Tuning a nanobody against the ATP synthase epsilon chain

The target is the epsilon chain of bacterial ATP synthase, a small subunit of the enzyme's central stalk. The site spans several strands, nearby loops and a helical stretch, and the binder is a 114-residue nanobody.

Target sequence: MKLNVYTPLATVLDGWDVTYLRAEDESGAFGILPGHADFLTALTVSVVTWRDLEGAEHHVAVRGGIFEVRGGEITIATKEAVQSDDLIRLEAEVLSAFRRAQEEDKAARTDAQRLYLAAIRQICCFLRDERGKGARLYE

Starting nanobody: QVQLVETGGGLVQPGGSLRLSCTASGFDFRFKFITWYRQAPGKQRELVAVIFARTGRTNYTDSVRGRFTISRDNTKNMVYLQMNSLKPEDTAVYYCNVLFADSWGQGTQVTVSS

Here is the predicted structure of the unmutated complex.
């Protein structure tokens, strides 16, 4: 499997080999193995962890986003991402900053936040209908 | 710095058609979700359509479904909105954006005169 991670302005990770990946959505943590069925969900503010072909673990903190498995590729589209080998720093400092930013966006009730949620609902409803069963991204 | 440019707006009669274009400098749409929004006078900006440029998967708000078509040309780094059977209630400034982006272009005015 290959992992790709994008923000609006950058490619953060491009085509990294993955033998196992763990991520988190509103339902909790989940794992992806090679041969996993097509899947779509929305990530929380969380750390994504994966193993490469040599068994080394890697980590990227994400500020929400869309997570897709399709055709042996994993794609994450997120507002912000920070890759680091220092998981303690990611969890203690980076996630705290991301959660604060996310709560500020929600509290402000900006047009950007409202429009983002509207777009997510259309993306998830379409893919749910196409597959007959999919992740439901609730408000 | 990313700049999004919307073009193709204008004045049309009810029942007419327009094709809007969205371009960007400084990044590649291919791996992004691209959205069209619109804002009518005195109204909040609302979603119109979304496309995942890599796969071509699309969805639409109910008020435009069957009349508007969002599409992309990855070789030209462009996204389009074909608007058919235009109605006076489609009068608005139309904006494209990339999901999660914090900035907006100037938009393109669409006016459907009754």
């Amino acid at each position: 499997m290959k992992l790709n991670v994008y923000t609006p302005l950058a490619t953060v990770l491009d085509g990294w080999d993955v033998t196992y990946l763990r991520a988190e959505d509103e339902s909790g943590a989940f794992g992806i193995l090679p041969g996993h069925a097509d899947f779509l969900t929305a990530l929380t503010v969380s750390v994504v962890t994966w193993r490469d072909l040599e068994g080394a673990e890697h980590h990227v903190a994400v500020r929400g986003g869309i997570f897709e498995v399709r055709g042996g590729e994993i794609t994450i589209a997120t507002k912000e991402a920070v890759q680091s080998d220092d998981l303690i720093r990611l969890e203690a400092e980076v996630l705290s900053a991301f959660r604060r930013a996310q709560e500020e966006d929600k509290a402000a009730r900006t047009d950007a936040q409202r429009l983002y949620l509207a777009a997510i609902r259309q993306i998830c409803c379409f893919l749910r209908d196409e597959r007959g069963k999919g992740a439901r991204l609730y408000e | 710095q990313v700049q999004l440019v919307e073009t193709g707006g204008g004045l049309v009669q009810p029942g007419g058609s327009l094709r809007l274009s969205c371009t960007a400098s400084g990044f590649d749409f291919r791996f992004k979700f691209i959205t069209w929004y619109r804002q009518a006078p005195g109204k909040q900006r609302e979603l119109v359509a979304v496309i995942f440029a890599r796969t071509g998967r699309t969805n639409y708000t109910d008020s435009v479904r069957g009349r508007f078509t969002i599409s992309r040309d990855n070789t030209k780094n462009m996204v389009y909105l074909q608007m058919n059977s235009l109605k006076p209630e489609d009068t608005a400034v139309y904006y494209c954006n990339v999901l999660f982006a914090d900035s907006w272009g100037q938009g393109t005015q669409v006016t459907v005169s009754s």

Every complex here is a computed model, and every outcome is predicted from those models rather than measured. Numbering runs sequentially along each chain, with no antibody scheme. Each variant is made from, and compared with, the best design so far, called the working design.

We begin with L99→W in the binder's CDR3 loop, where leucine rests against target Y116. With tryptophan in place, predicted binding falls. The model cannot place this variant reliably, so there are no contacts to read, but the double ring may be too bulky. Leucine stays.

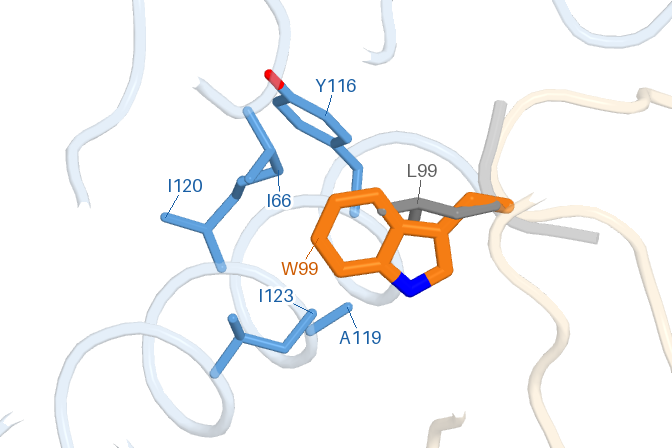
L99→W near target I66, Y116, A119 and I123, with the old side chain gray, the new one orange and target residues blue. Each close-up shows one of several predicted models, with close polar atoms joined by dashes; a bond that most other predictions lack is treated as absent in the text.

A53→P changes a CDR2 alanine that has no steady target contact. The result is probably a better binder in the model, and it becomes the working design. Proline only grazes target T75, but binder F52 now meets target E68, and binder R54 gains hydrogen bonds to target N4 and Y6. Although some contacts lapse elsewhere, proline may stiffen the loop in a shape that serves its neighbors.

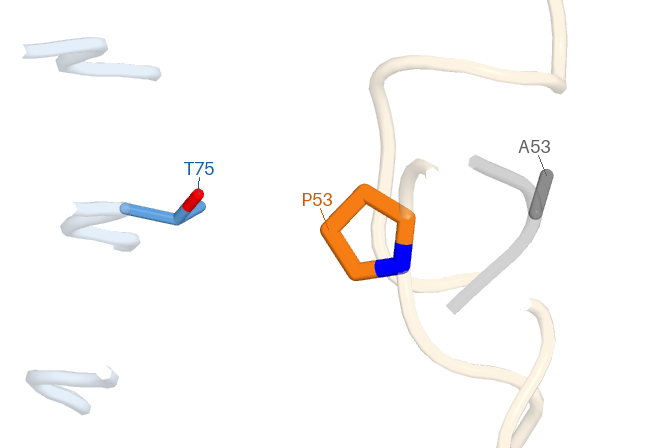
A53→P near target T75, with the old binder laid onto the new pose.

R54→L + F100→W alters two loops. Arginine has those hydrogen bonds plus salt bridges to target D14 and E73, while phenylalanine lies against target G65, I66, A77, T78, K79 and Y116. The modeled interface is plausibly less stable, so neither swap is kept. Leucine touches target E68, E73 and T75 but loses arginine's polar links, and tryptophan trades target I66 for P8. Either could be responsible.

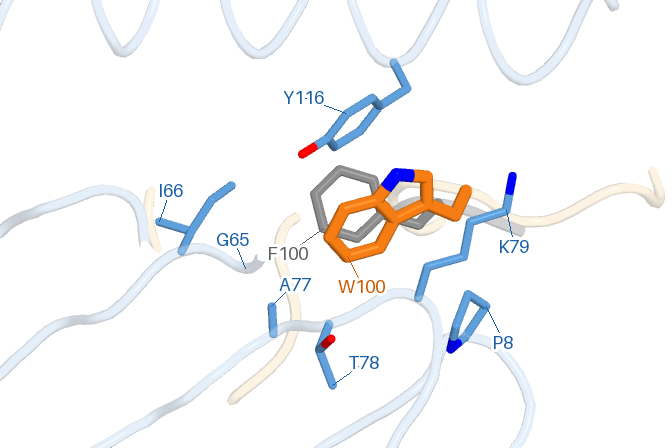
F100→W among target P8, G65, I66, A77, T78, K79 and Y116.

V98→P + L99→Y replaces a CDR3 valine resting on target P8 and the leucine that now brushes target P8, I66, A119 and I123. The pair badly hurts predicted binding and is dropped. No reliable pose emerges. Proline may distort the base of the loop, tyrosine may crowd the interface, or both.

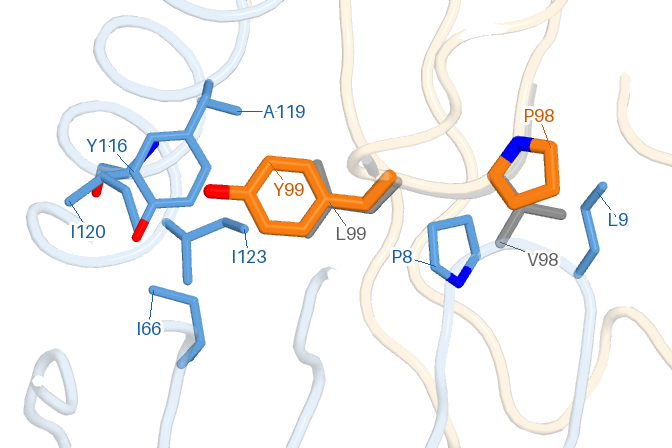
V98→P + L99→Y near target P8, I66, Y116, A119 and I123.

F31→Y adds a hydroxyl to a CDR1 ring that leans on target Y6. With tyrosine in place, predicted binding stays level, and the working design is unchanged. The new ring leans on the same residue, and its hydroxyl apparently finds no useful partner.

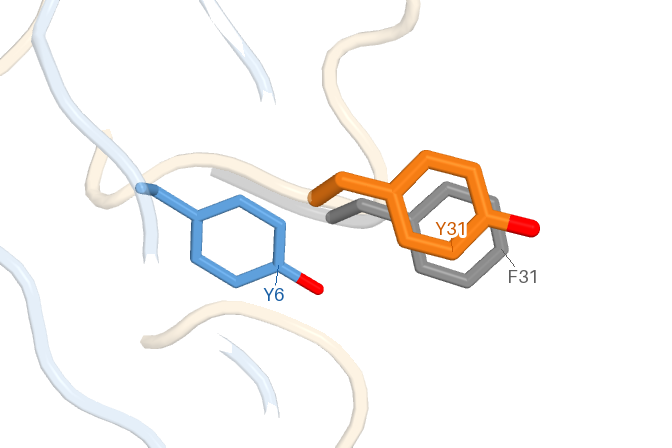
F31→Y beside target Y6.

R54→T changes only the CDR2 arginine that reaches target N4, Y6, D14 and E73. The prediction is that this is probably a worse binder, so arginine stays. Threonine hydrogen-bonds to target T75 but gives up all the old links. A short, neutral side chain seems a poor substitute for a long, positive one beside these acidic residues.

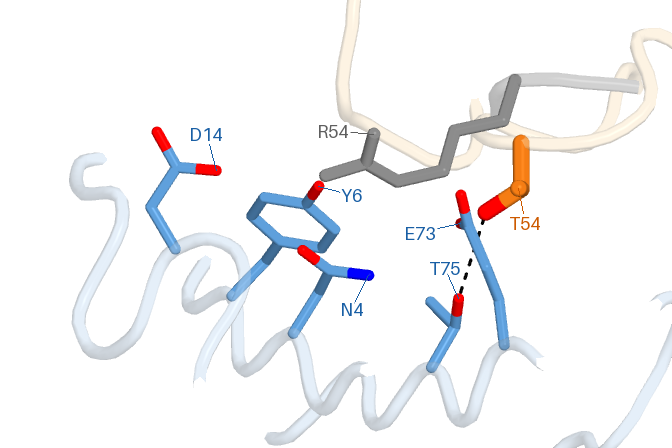
R54→T with target N4, Y6, D14, E73 and T75.

A101→V enlarges a CDR3 alanine in light contact with target P8. The computed interface is plausibly less stable, and the swap is set aside. Valine still only skims that proline, while binder F100 gains target P8 and loses G65 and I66. The branched side chain may nudge its neighbor out of position.

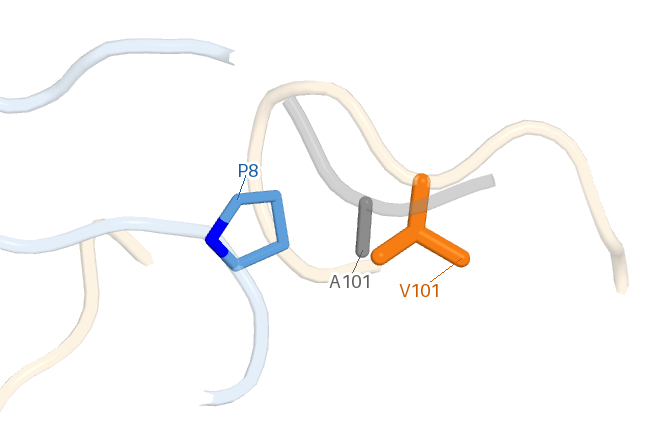
A101→V beside target P8.

F100→Q puts a polar amide where the CDR3 ring lies between the target's strands and helical Y116. The change hurts predicted binding and is not kept. Glutamine hydrogen-bonds with target K79, and binder D102 gains a salt bridge to that lysine, but contact with target G65, I66 and A77 disappears. The polar gains apparently cannot repay the lost hydrophobic packing.

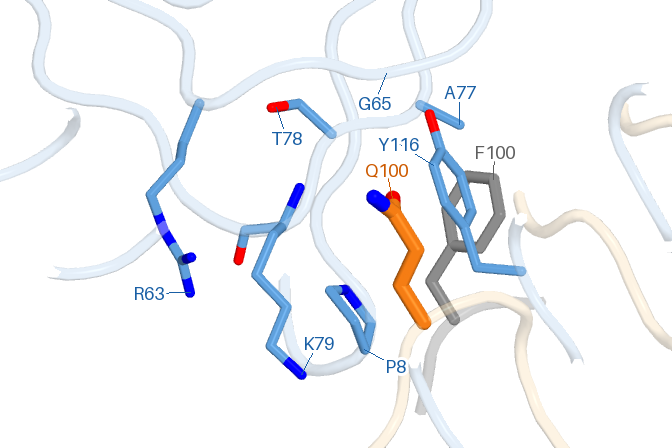
F100→Q near target G65, A77, T78, K79 and Y116.

L99→F returns to the leucine lying loosely by target P8, I66, A119 and I123. With phenylalanine in place, predicted binding falls sharply, so leucine remains. The ring presses on target I66, Y116 and A119, while binder F100 loses target I66. Every variant with an aromatic at 99 has fared worse, which suggests that the closer contact amounts to crowding.

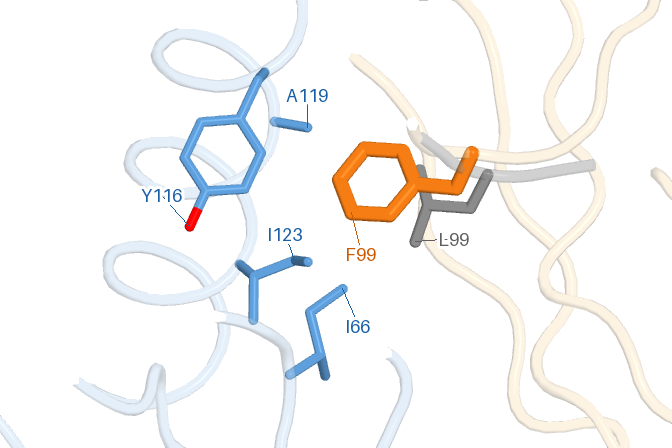
L99→F among target I66, Y116, A119 and I123.

F100→E brings a negative charge to the position covering target I66, A77, K79 and Y116. In the model this is probably a far worse binder, and it is discarded. No dependable pose is found. Even with a target lysine nearby, burying a carboxylate on this largely nonpolar patch is likely to cost more than burying glutamine's neutral amide.

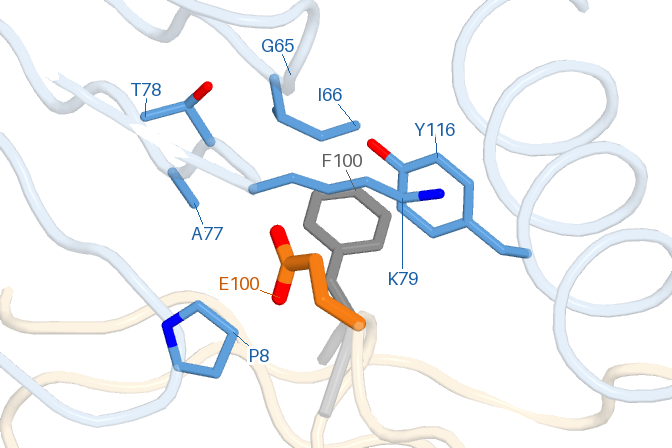
F100→E near target G65, I66, A77, T78, K79 and Y116.

V98→K lengthens and charges the side chain resting on target P8. The modeled interface is plausibly as stable as before, and valine is retained. Lysine keeps the contact and adds a hydrogen bond to that proline's backbone. The cost of holding a flexible side chain still may cancel the gain.

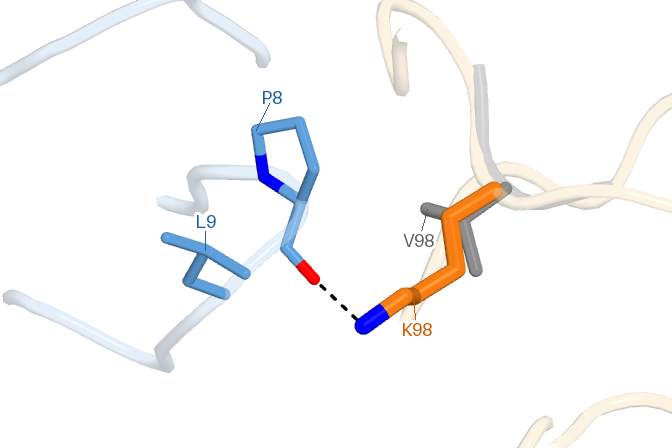
V98→K beside target P8 and L9.

F52→S + N59→Q changes two CDR2 residues, a phenylalanine against target L40, E68 and I123 and an asparagine against target F126. The pair is neutral for predicted binding and is not carried forward. Serine just reaches target E68 and R70, and glutamine takes up target I123. Binder R57 gains a salt bridge to target D38, while binder R54 loses target N4 and D14. Gains and losses may simply balance.

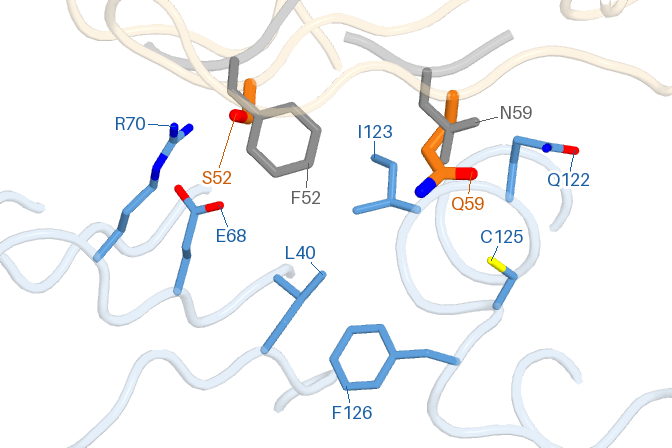
F52→S + N59→Q near target L40, E68, R70, I123 and F126.

F31→K replaces the CDR1 ring on target Y6 with a positive side chain. With lysine in place, predicted binding rises, and the swap joins A53→P in the working design. Lysine still lies against that tyrosine and also forms a salt bridge with target D14. This charge pairing, which neither phenylalanine nor tyrosine can offer, is the likely benefit.

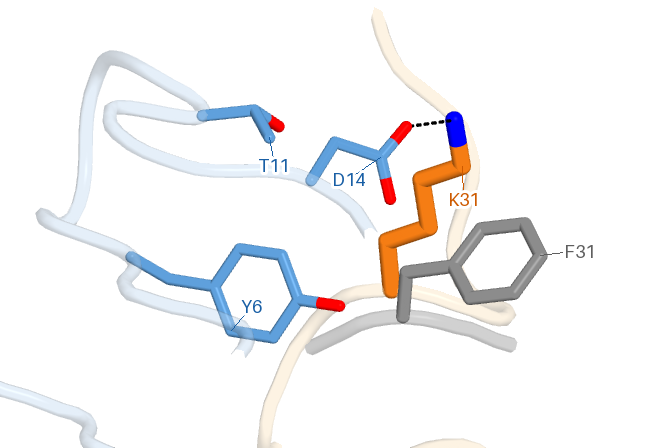
F31→K with target Y6, T11 and D14.

D28→T removes a CDR1 charge that has no steady target partner. The model rates this as probably neutral, so aspartate stays. Threonine finds no partner either, and although nearby contacts shuffle, the position seems too far from the target to matter much.

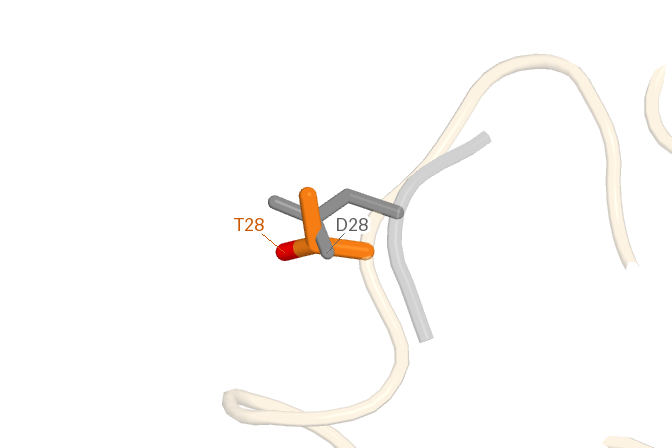
D28→T, with no target residue close enough to draw.

F33→N puts a small amide in place of a CDR1 ring covering target I66, T75 and A77. The computed interface is plausibly much less stable, and the swap is rejected. The model settles on no trustworthy pose, possibly because this strand surface needs a nonpolar cover.

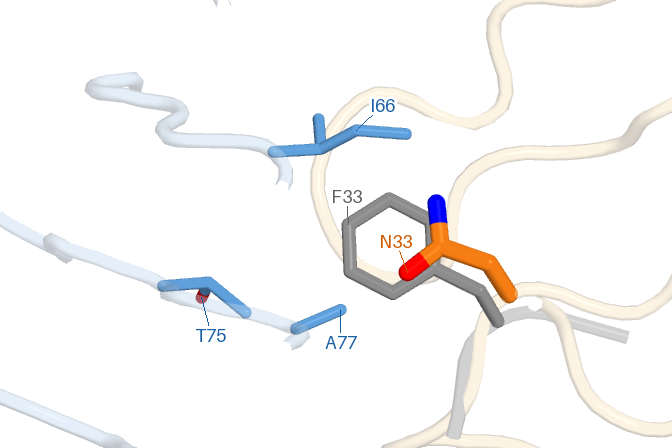
F33→N near target I66, T75 and A77.

F33→L tries a smaller hydrophobic side chain against the same three target residues. The change is neutral for predicted binding, and phenylalanine stays. Leucine makes only slight contact with target T75 and A77. Since leucine and asparagine are similar in size, the contrast suggests that hydrophobicity matters more here than the ring itself.

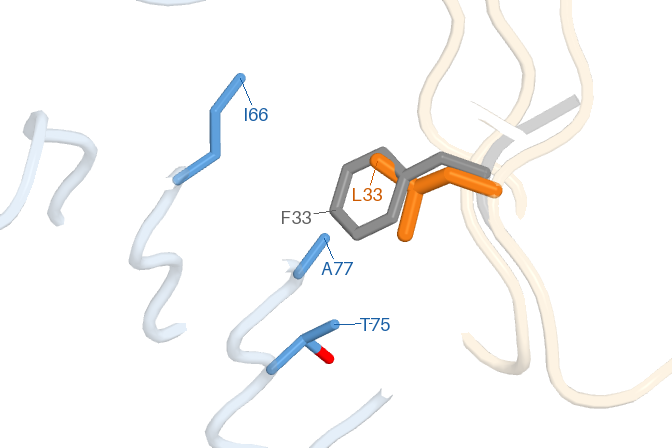
F33→L near target I66, T75 and A77.

F29→V + A101→S changes a CDR1 phenylalanine with no steady target contact and the CDR3 alanine now resting on target P8. The prediction is that this is probably a better binder, and both swaps enter the working design. Valine has no steady contact either, and serine keeps alanine's. In the binder's framework, V2 regains target L9, and Y60 regains a backbone hydrogen bond to target Q122. The contacts do not clearly explain the gain, and neither swap can be credited alone.

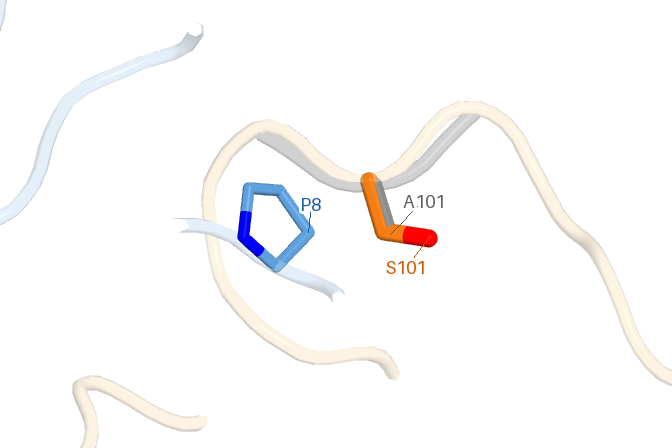
A101→S beside target P8.

The best design overall carries F29→V + F31→K + A53→P + A101→S. It is predicted to bind far better than the starting nanobody, and its interface is modeled with confidence.

Final nanobody: QVQLVETGGGLVQPGGSLRLSCTASGFDVRKKFITWYRQAPGKQRELVAVIFPRTGRTNYTDSVRGRFTISRDNTKNMVYLQMNSLKPEDTAVYYCNVLFSDSWGQGTQVTVSS

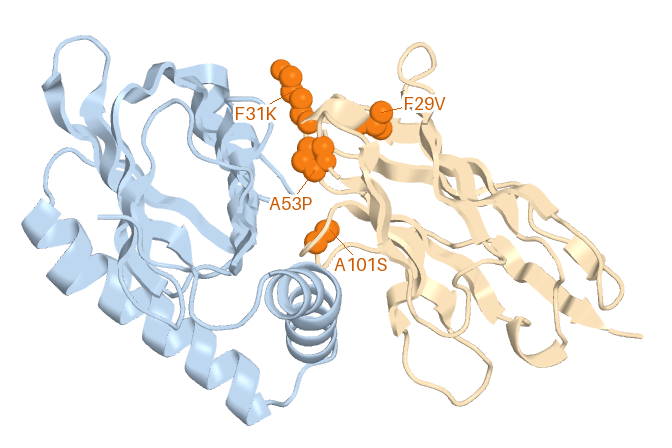
The whole final complex, with the target pale blue, the binder pale orange and the side chains changed from the start as orange spheres.

Against this target, the predictions favor a hydrophobic center with positive charges alongside. On the binder, that means phenylalanine at 100 against target I66, A77 and Y116, phenylalanine or leucine at 33, and leucine at 99. Binder K31 and R54 pair with target D14 and E73, while proline at 53 and a small residue at 101 appear to keep their neighbors well placed. Framework residues Y37, L47 and W104 touch the target's helix, though no variant tests them.

The predictions argue against aromatics at 99, polar replacements at 33 or 100, a shorter neutral residue at 54 and valine at 101. They favor adding a polar contact where it complements the target's charge and leaves the hydrophobic center intact.